The target was a Spy/CpxP family protein refolding chaperone from Thiohalophilus sp.

Target sequence: MKMKQFIVTTVMTSGLLAGASTPALADNGDLCNKGGKHAAYKDHKRGARPMQRLMEKLDMEQAQREQVEKIVTSRHDAMQEQRQAMRDIREKLRQIVTSDEYDAAKVKQLAEQKARLAGEMTLQRTRMMHNIYQQLTPEQQKKLQAMRGQHRHHKS

Starting binder: SDEDLEDFAEDIVSYAPDFSDEDKKDLYRQILEQIARLKRQGLSNRQVMEIIMEAGREYIIENAEDEDDVDDINEAFDDMEFIYSFIFADE

This is the structural model for those sequences.
Amino acid sequence: MKMKQFIVTTVMTSGLLAGASTPALADNGDLCNKGGKHAAYKDHKRGARPMQRLMEKLDMEQAQREQVEKIVTSRHDAMQEQRQAMRDIREKLRQIVTSDEYDAAKVKQLAEQKARLAGEMTLQRTRMMHNIYQQLTPEQQKKLQAMRGQHRHHKS
Amino acid sequence: SDEDLEDFAEDIVSYAPDFSDEDKKDLYRQILEQIARLKRQGLSNRQVMEIIMEAGREYIIENAEDEDDVDDINEAFDDMEFIYSFIFADE
Repeated sequence: MKMKQFIVTTVMTSGLLAGASTPALADNGDLCNKGGKHAAYKDHKRGARPMQRLMEKLDMEQAQREQVEKIVTSRHDAMQEQRQAMRDIREKLRQIVTSDEYDAAKVKQLAEQKARLAGEMTLQRTRMMHNIYQQLTPEQQKKLQAMRGQHRHHKS
Repeated sequence: SDEDLEDFAEDIVSYAPDFSDEDKKDLYRQILEQIARLKRQGLSNRQVMEIIMEAGREYIIENAEDEDDVDDINEAFDDMEFIYSFIFADE
């Protein structure tokens, strides 16, 4: 595997020209020279998942956390067939790309199947998040909605 | 919090399916360096999370050896985006 540098182009609007202010486009290796010791990856401490962090901030009890883990696990099991179907569609599209003739009708059919499958996966993810929400007490739900108050800030 | 940003960086790295342990360690270090850079520019933790989330998604997809992993990666990042939007909402 070839390791590319992770460089972030800022898109700040406060007087900053993102394209002109992206020294990261210069691919300066100096950023890599600092990090080895204090930036060591903590792979043995992978116990903290994003959902577990949210549950901690909401002060969820152990029984609630266990229910959330069951819901998450059930989604992963249920989506296995959908993941395989998506891989099969992608493989068929790759075969058309390298074939002697471009079957435009087949590409359209596969693209439509892929879109429907992606929509079904979105529905399942949304249902899972709603089921998790339903495990919360009214006080926890209120706290979560207050945390989501970013809808009151304009997203322009 | 700054600890939440470190956990966020760790979670991004965990979704790099073809990376060796050494490559994961290097990516984690680089993400933390970019987070620190953005914070020095005065960005909030939420703004930093939003920028790093999308850069991390693109980076991991570009470096995935198996294109079949792309949908799994996007699903993982969609889940992370939803959850971390609450964690950093007031930060």

Every structure and binding effect described here was predicted by computation, not measured.

The first design made the substitution S14D in the binder's helix 1, where serine only grazed target Y41 and R46. Predicted affinity held level, and the starting binder remained the incumbent. The aspartate formed a salt bridge with target R49, but the pose shifted, and contacts lost elsewhere may have offset it.

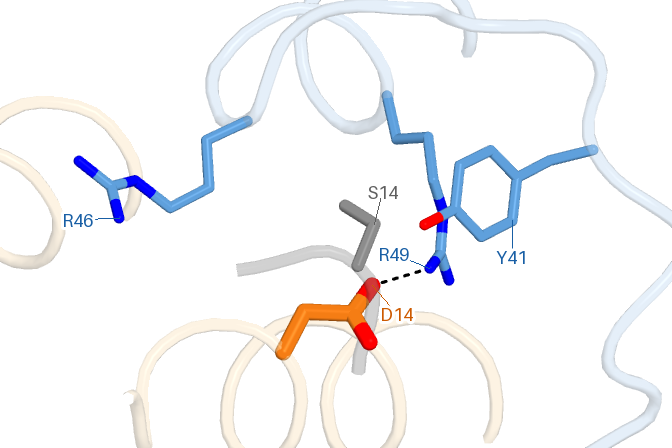
S14D near target Y41, R46 and R49, with the old side chain gray, the new one orange and target residues blue. The close-ups each come from a single predicted structure, whose polar contacts are dashed; some don't hold up in repeat predictions, and the text doesn't count them.

In E67P+D71E+A89P, helix 4 residue E67 had paired with target R90 and R94, D71 had met M86 and R90, and loop residue A89 had rested on M147. The design outperformed in silico and became the incumbent. P67 hydrogen-bonded to target R90 through its backbone, E71 added packing to its R90 salt bridge, and P89 scarcely reached M147. Glutamate's reach or proline's rigidity may have helped, though neither was isolated.

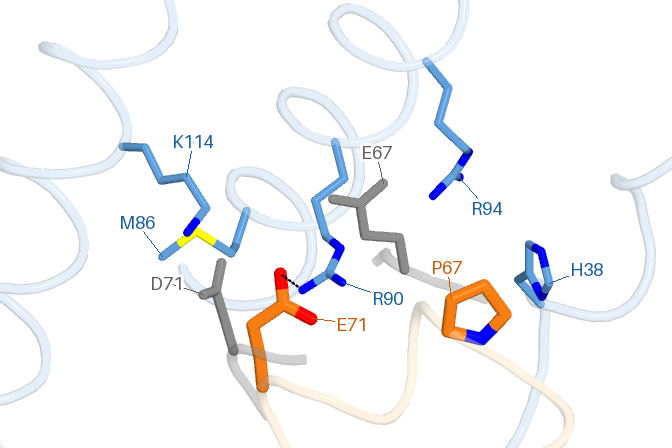
D71E and E67P with target M86, R90 and R94.

D4E+D18N+A55E changed a partner of target K57, a loop residue without steady contacts, and a helix 3 alanine lying against target F6. Predicted affinity fell. E4 kept the salt bridge and N18 stayed unengaged, while E55 pressed against target F6 and V8, probably poor surroundings for a carboxylate.

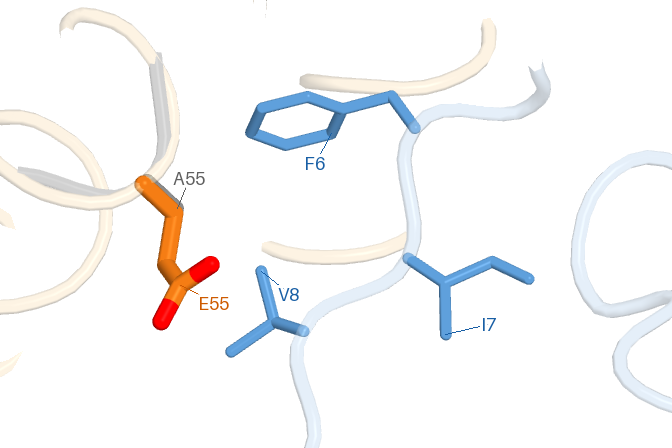
A55E beside target F6, I7 and V8, with the old binder laid onto the new pose.

E62W replaced a helix 3 glutamate paired with target K4. The design matched the incumbent in silico and was set aside. Tryptophan lay against target M3 in a shifted pose, apparently an even trade of charge pairing for nonpolar contact.

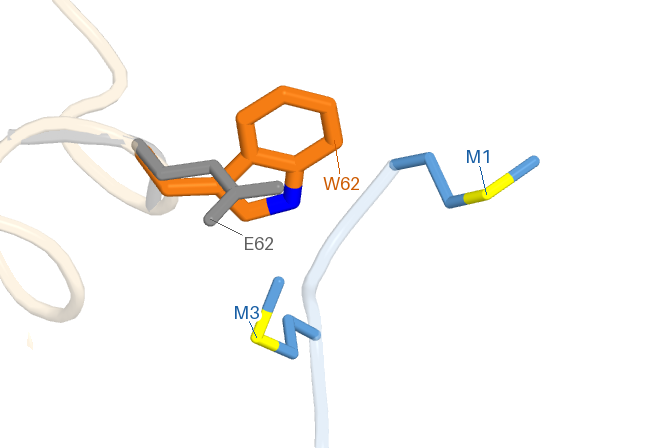
E62W near target M1 and M3, with the old binder laid onto the new pose.

F82M altered a helix 4 residue resting on target M129. Predicted affinity rose, and the substitution was kept. Methionine touched both R125 and M129 of the target, and binder F86 now reached M129 too. A flexible chain probably fitted this patch better than a rigid ring.

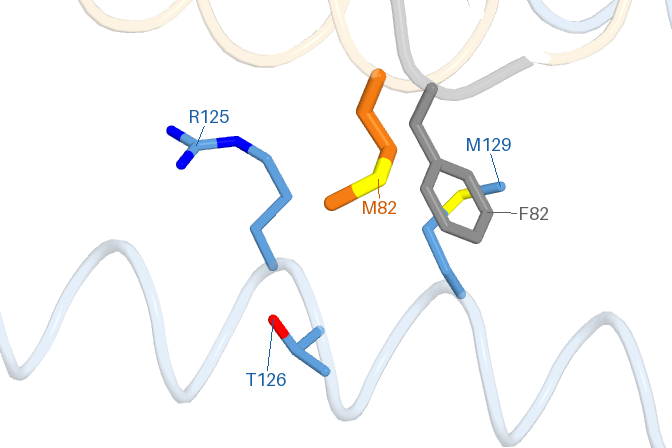
F82M with target R125, T126 and M129.

Before R37Y+E58R, helix 2 residue R37 had hydrogen-bonded to the backbone of target V8, while E58 in helix 3 had no steady partner. The pair underperformed in silico. Y37 bonded instead to the backbone of target G19, and R58 remained free. Either the redirected bond or the reversed charge could have been responsible.

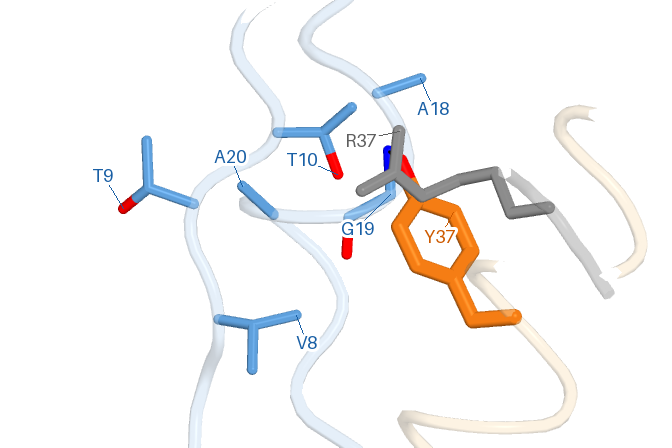
R37Y near target V8 and G19.

S14D+E91D changed a serine at the edge of target R49 and the binder's unengaged terminal residue. This design outperformed the incumbent in silico and replaced it. D14 lay against R49 and formed a salt bridge, while D91 found no partner. The bridge was a plausible cause, but S14D alone had been neutral, so the intervening substitutions or E91D may have mattered.

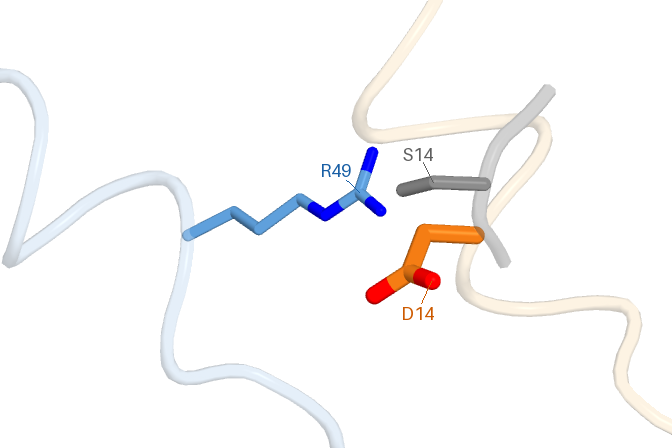
S14D beside target R49.

In D11M+Q30M, helix 1 residue D11 had touched target P50 and paired with R53, while Q30 in helix 2 had held target F6 by packing and a backbone hydrogen bond. Predicted affinity fell sharply. No reliable model of the complex emerged, leaving the new contacts unknown. Methionine's side chain could replace neither polar interaction, which may explain the loss.

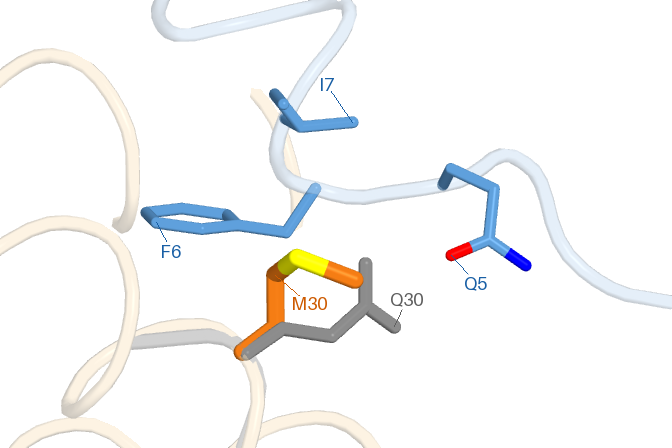
Q30M near target Q5, F6 and I7, with the variant laid onto the earlier design's pose.

E10Q+E58L+E75R removed three binder acids: E10 had paired with target R53, E58 had brushed T9 and T13, and E75 had bridged target R75 and R83. The design underperformed in silico. Q10 hardly reached R53, L58 remained peripheral, and the new arginine lay against target H76. Losing salt bridges and placing a cation near target arginines probably both hurt.

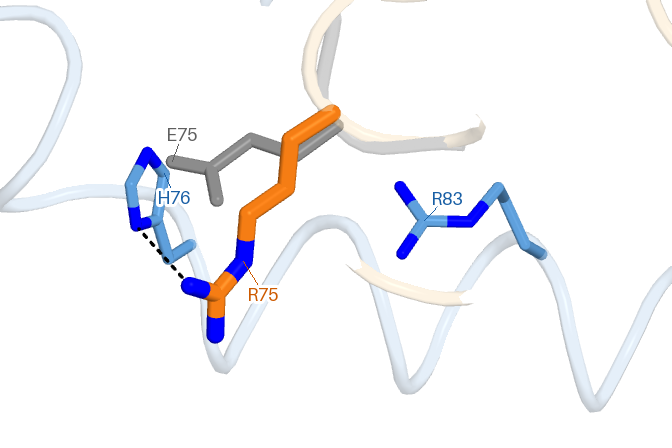
E75R with target H76 and R83, with the old binder laid onto the new pose.

Y15L+K25R+V70I involved a helix 1 tyrosine against target R46 and G47, a free helix 2 lysine, and a helix 4 valine against target R90. Predicted affinity rose, and all three were carried forward. L15 retained the contact with R46 and I70 that with R90, while R25 stayed free. Binder Q34 and R37 regained contacts with target V8, so the benefit may have been indirect; the local contacts did not explain it.

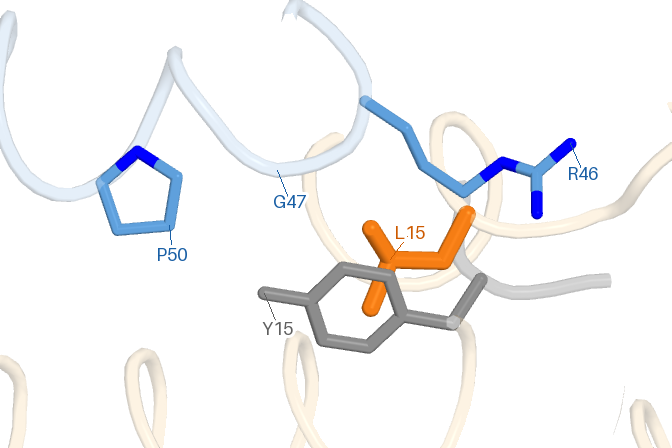
Y15L near target R46, G47 and P50.

E10L+D23S+E75Q replaced the acids that had respectively paired with target R53, touched M3, and bridged R75 and R83. In silico, it underperformed by a wide margin. L10 only skimmed target R49, S23 lost contact, and Q75 turned to target M121 and R125. Its hydrogen bond to R125 was probably a poor exchange for the missing salt bridges.

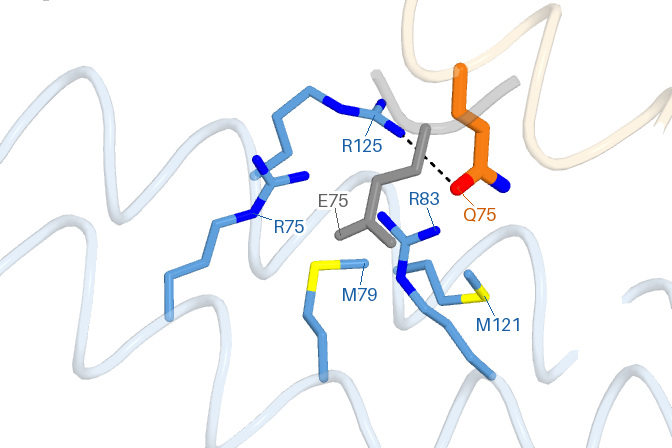
E75Q among target R75, R83, M121 and R125.

In Q30I+D68Q+D91R, Q30 had contacted target Q5 and F6, D68 had met R87, and D91 had been unengaged. Predicted affinity was essentially unchanged, and the incumbent stayed. I30 gave up the hydrogen bond but lay against target M3 and F6, perhaps in compensation. Q68 kept a backbone hydrogen bond to target R87, which needed no acidic side chain, and R91 remained free.

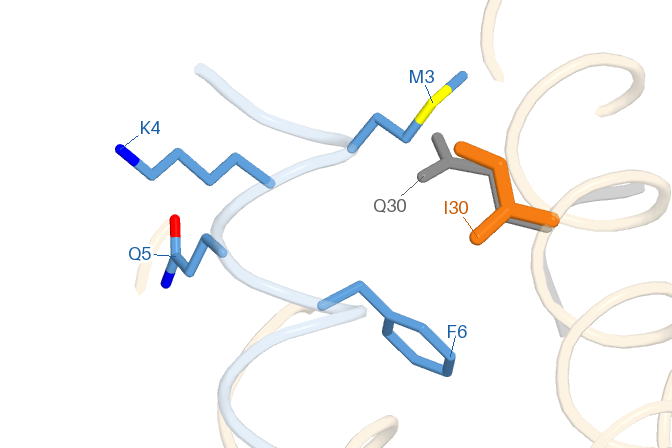
Q30I beside target M3, Q5 and F6.

G56A+E65K changed a helix 3 glycine just within reach of target F6 and a loop glutamate without a partner. The design tied with the incumbent in silico and was not adopted. A56 settled against F6, apparently too small an addition to matter, and K65 made no steady contact.

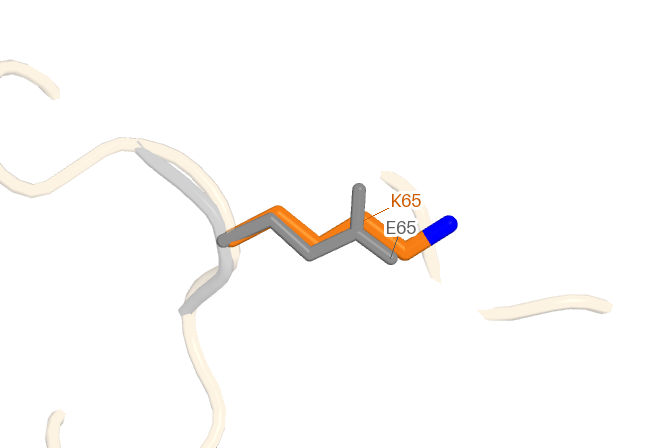
E65K, with the old binder laid onto the new pose and no target residue close enough to draw.

D4S+D14L+D23E altered the salt-bridge partners of target K57 and R49, along with a residue touching M3. A steep fall in predicted affinity followed. S4 scarcely reached K57, L14 lay against R49 without pairing with its charge, and E23 still touched M3. The lost salt bridges were the likeliest cause.

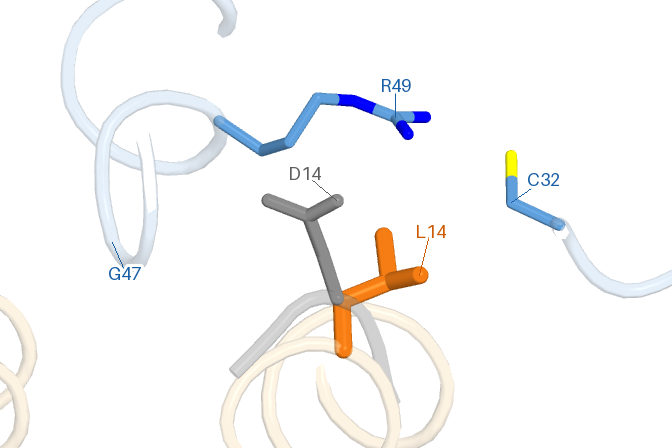
D14L near target G47 and R49.

E58K reversed the charge of a helix 3 residue with no steady target contact. It underperformed in silico. K58 merely brushed target T9 and T13, while binder Q34 and R37 lost hold of target V8. Designs containing arginine or leucine here had also fared worse, suggesting that the acid contributed at a distance, perhaps by attraction to this basic target.

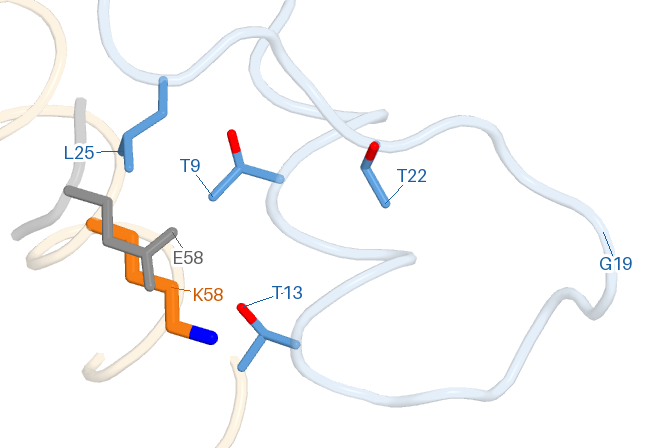
E58K near target T9 and T13.

D11E+E54Y+I61Y lengthened the aspartate engaging target P50 and R53 and replaced two unengaged helix 3 residues. Predicted affinity fell far below the incumbent's, and the binder could not be placed with confidence. Both designs that changed D11 ended this way, hinting that its length mattered as well as its charge, although the tyrosines could have been at fault here.

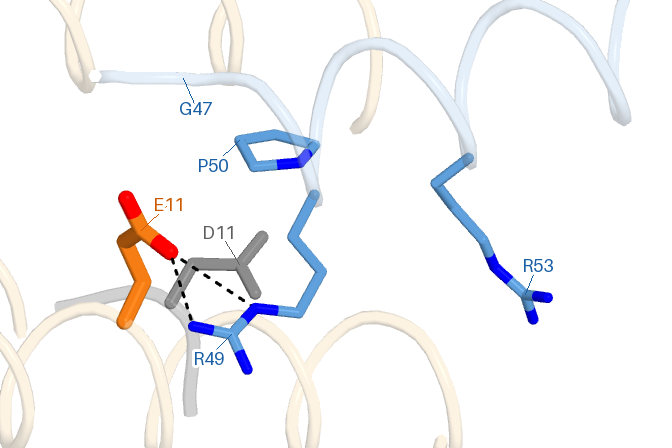
D11E with target R49, P50 and R53.

In D7N+P17K+D66N, helix 1 residue D7 had paired with target R53, loop residue P17 had grazed target R46, and D66 had been free. Predicted affinity stayed about the same, so the incumbent was retained. N7 hydrogen-bonded to R53, while K17 paired with target D43 and lay against R46, possibly balancing the lost salt bridge.

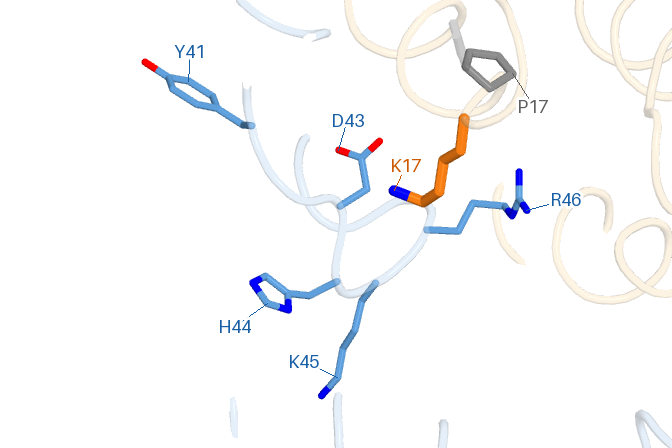
P17K near target D43 and R46.

The best design overall carried S14D+Y15L+K25R+E67P+V70I+D71E+F82M+A89P+E91D. It far outperformed the starting binder in silico, with a confidently predicted interface.

Final binder: SDEDLEDFAEDIVDLAPDFSDEDKRDLYRQILEQIARLKRQGLSNRQVMEIIMEAGREYIIENAEDPDDIEDINEAFDDMEMIYSFIFPDD

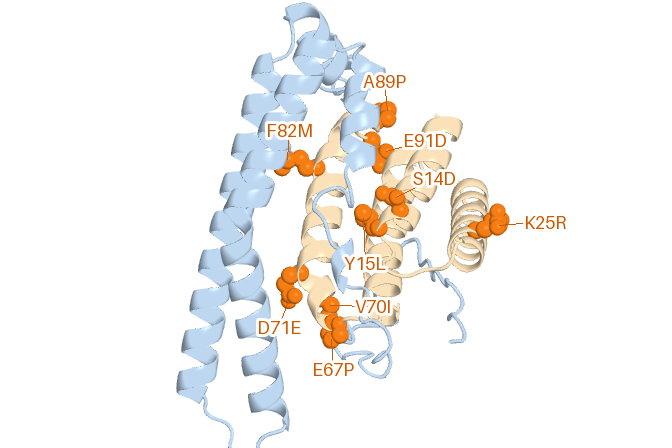
The final complex, with the target pale blue, the binder pale orange and side chains that differ from the start as orange spheres.

The predictions favored a binder that met this target's basic residues with acids. In helix 1, D4 paired with target K57, D14 with R49, and D7, E10 and D11 with R53. In helix 4, E71, D72, E75, D78 and D79 faced target R75, R83, R90 and R125. Nonpolar side chains complemented them: binder I83 against target P50, M51 and L54, and binder M82 and F86 around target M129. F82M was the only gain traced to a single substitution; L15, P67 and I70 arrived in favorable combinations. Binder L27, I31, I52, A55 and Y59 surrounded target F6, while Q30 and R37 hydrogen-bonded to the nearby target backbone.

The predictions argued against replacing binder D11, removing the acids at 4, 10, 14, 58 or 75, or putting a charge at 55, although only position 58 was implicated by a lone substitution. Charge changes at 7, 62, 65, 66, 68 and 91 were tolerated, suggesting that the placement of acids mattered more than their number.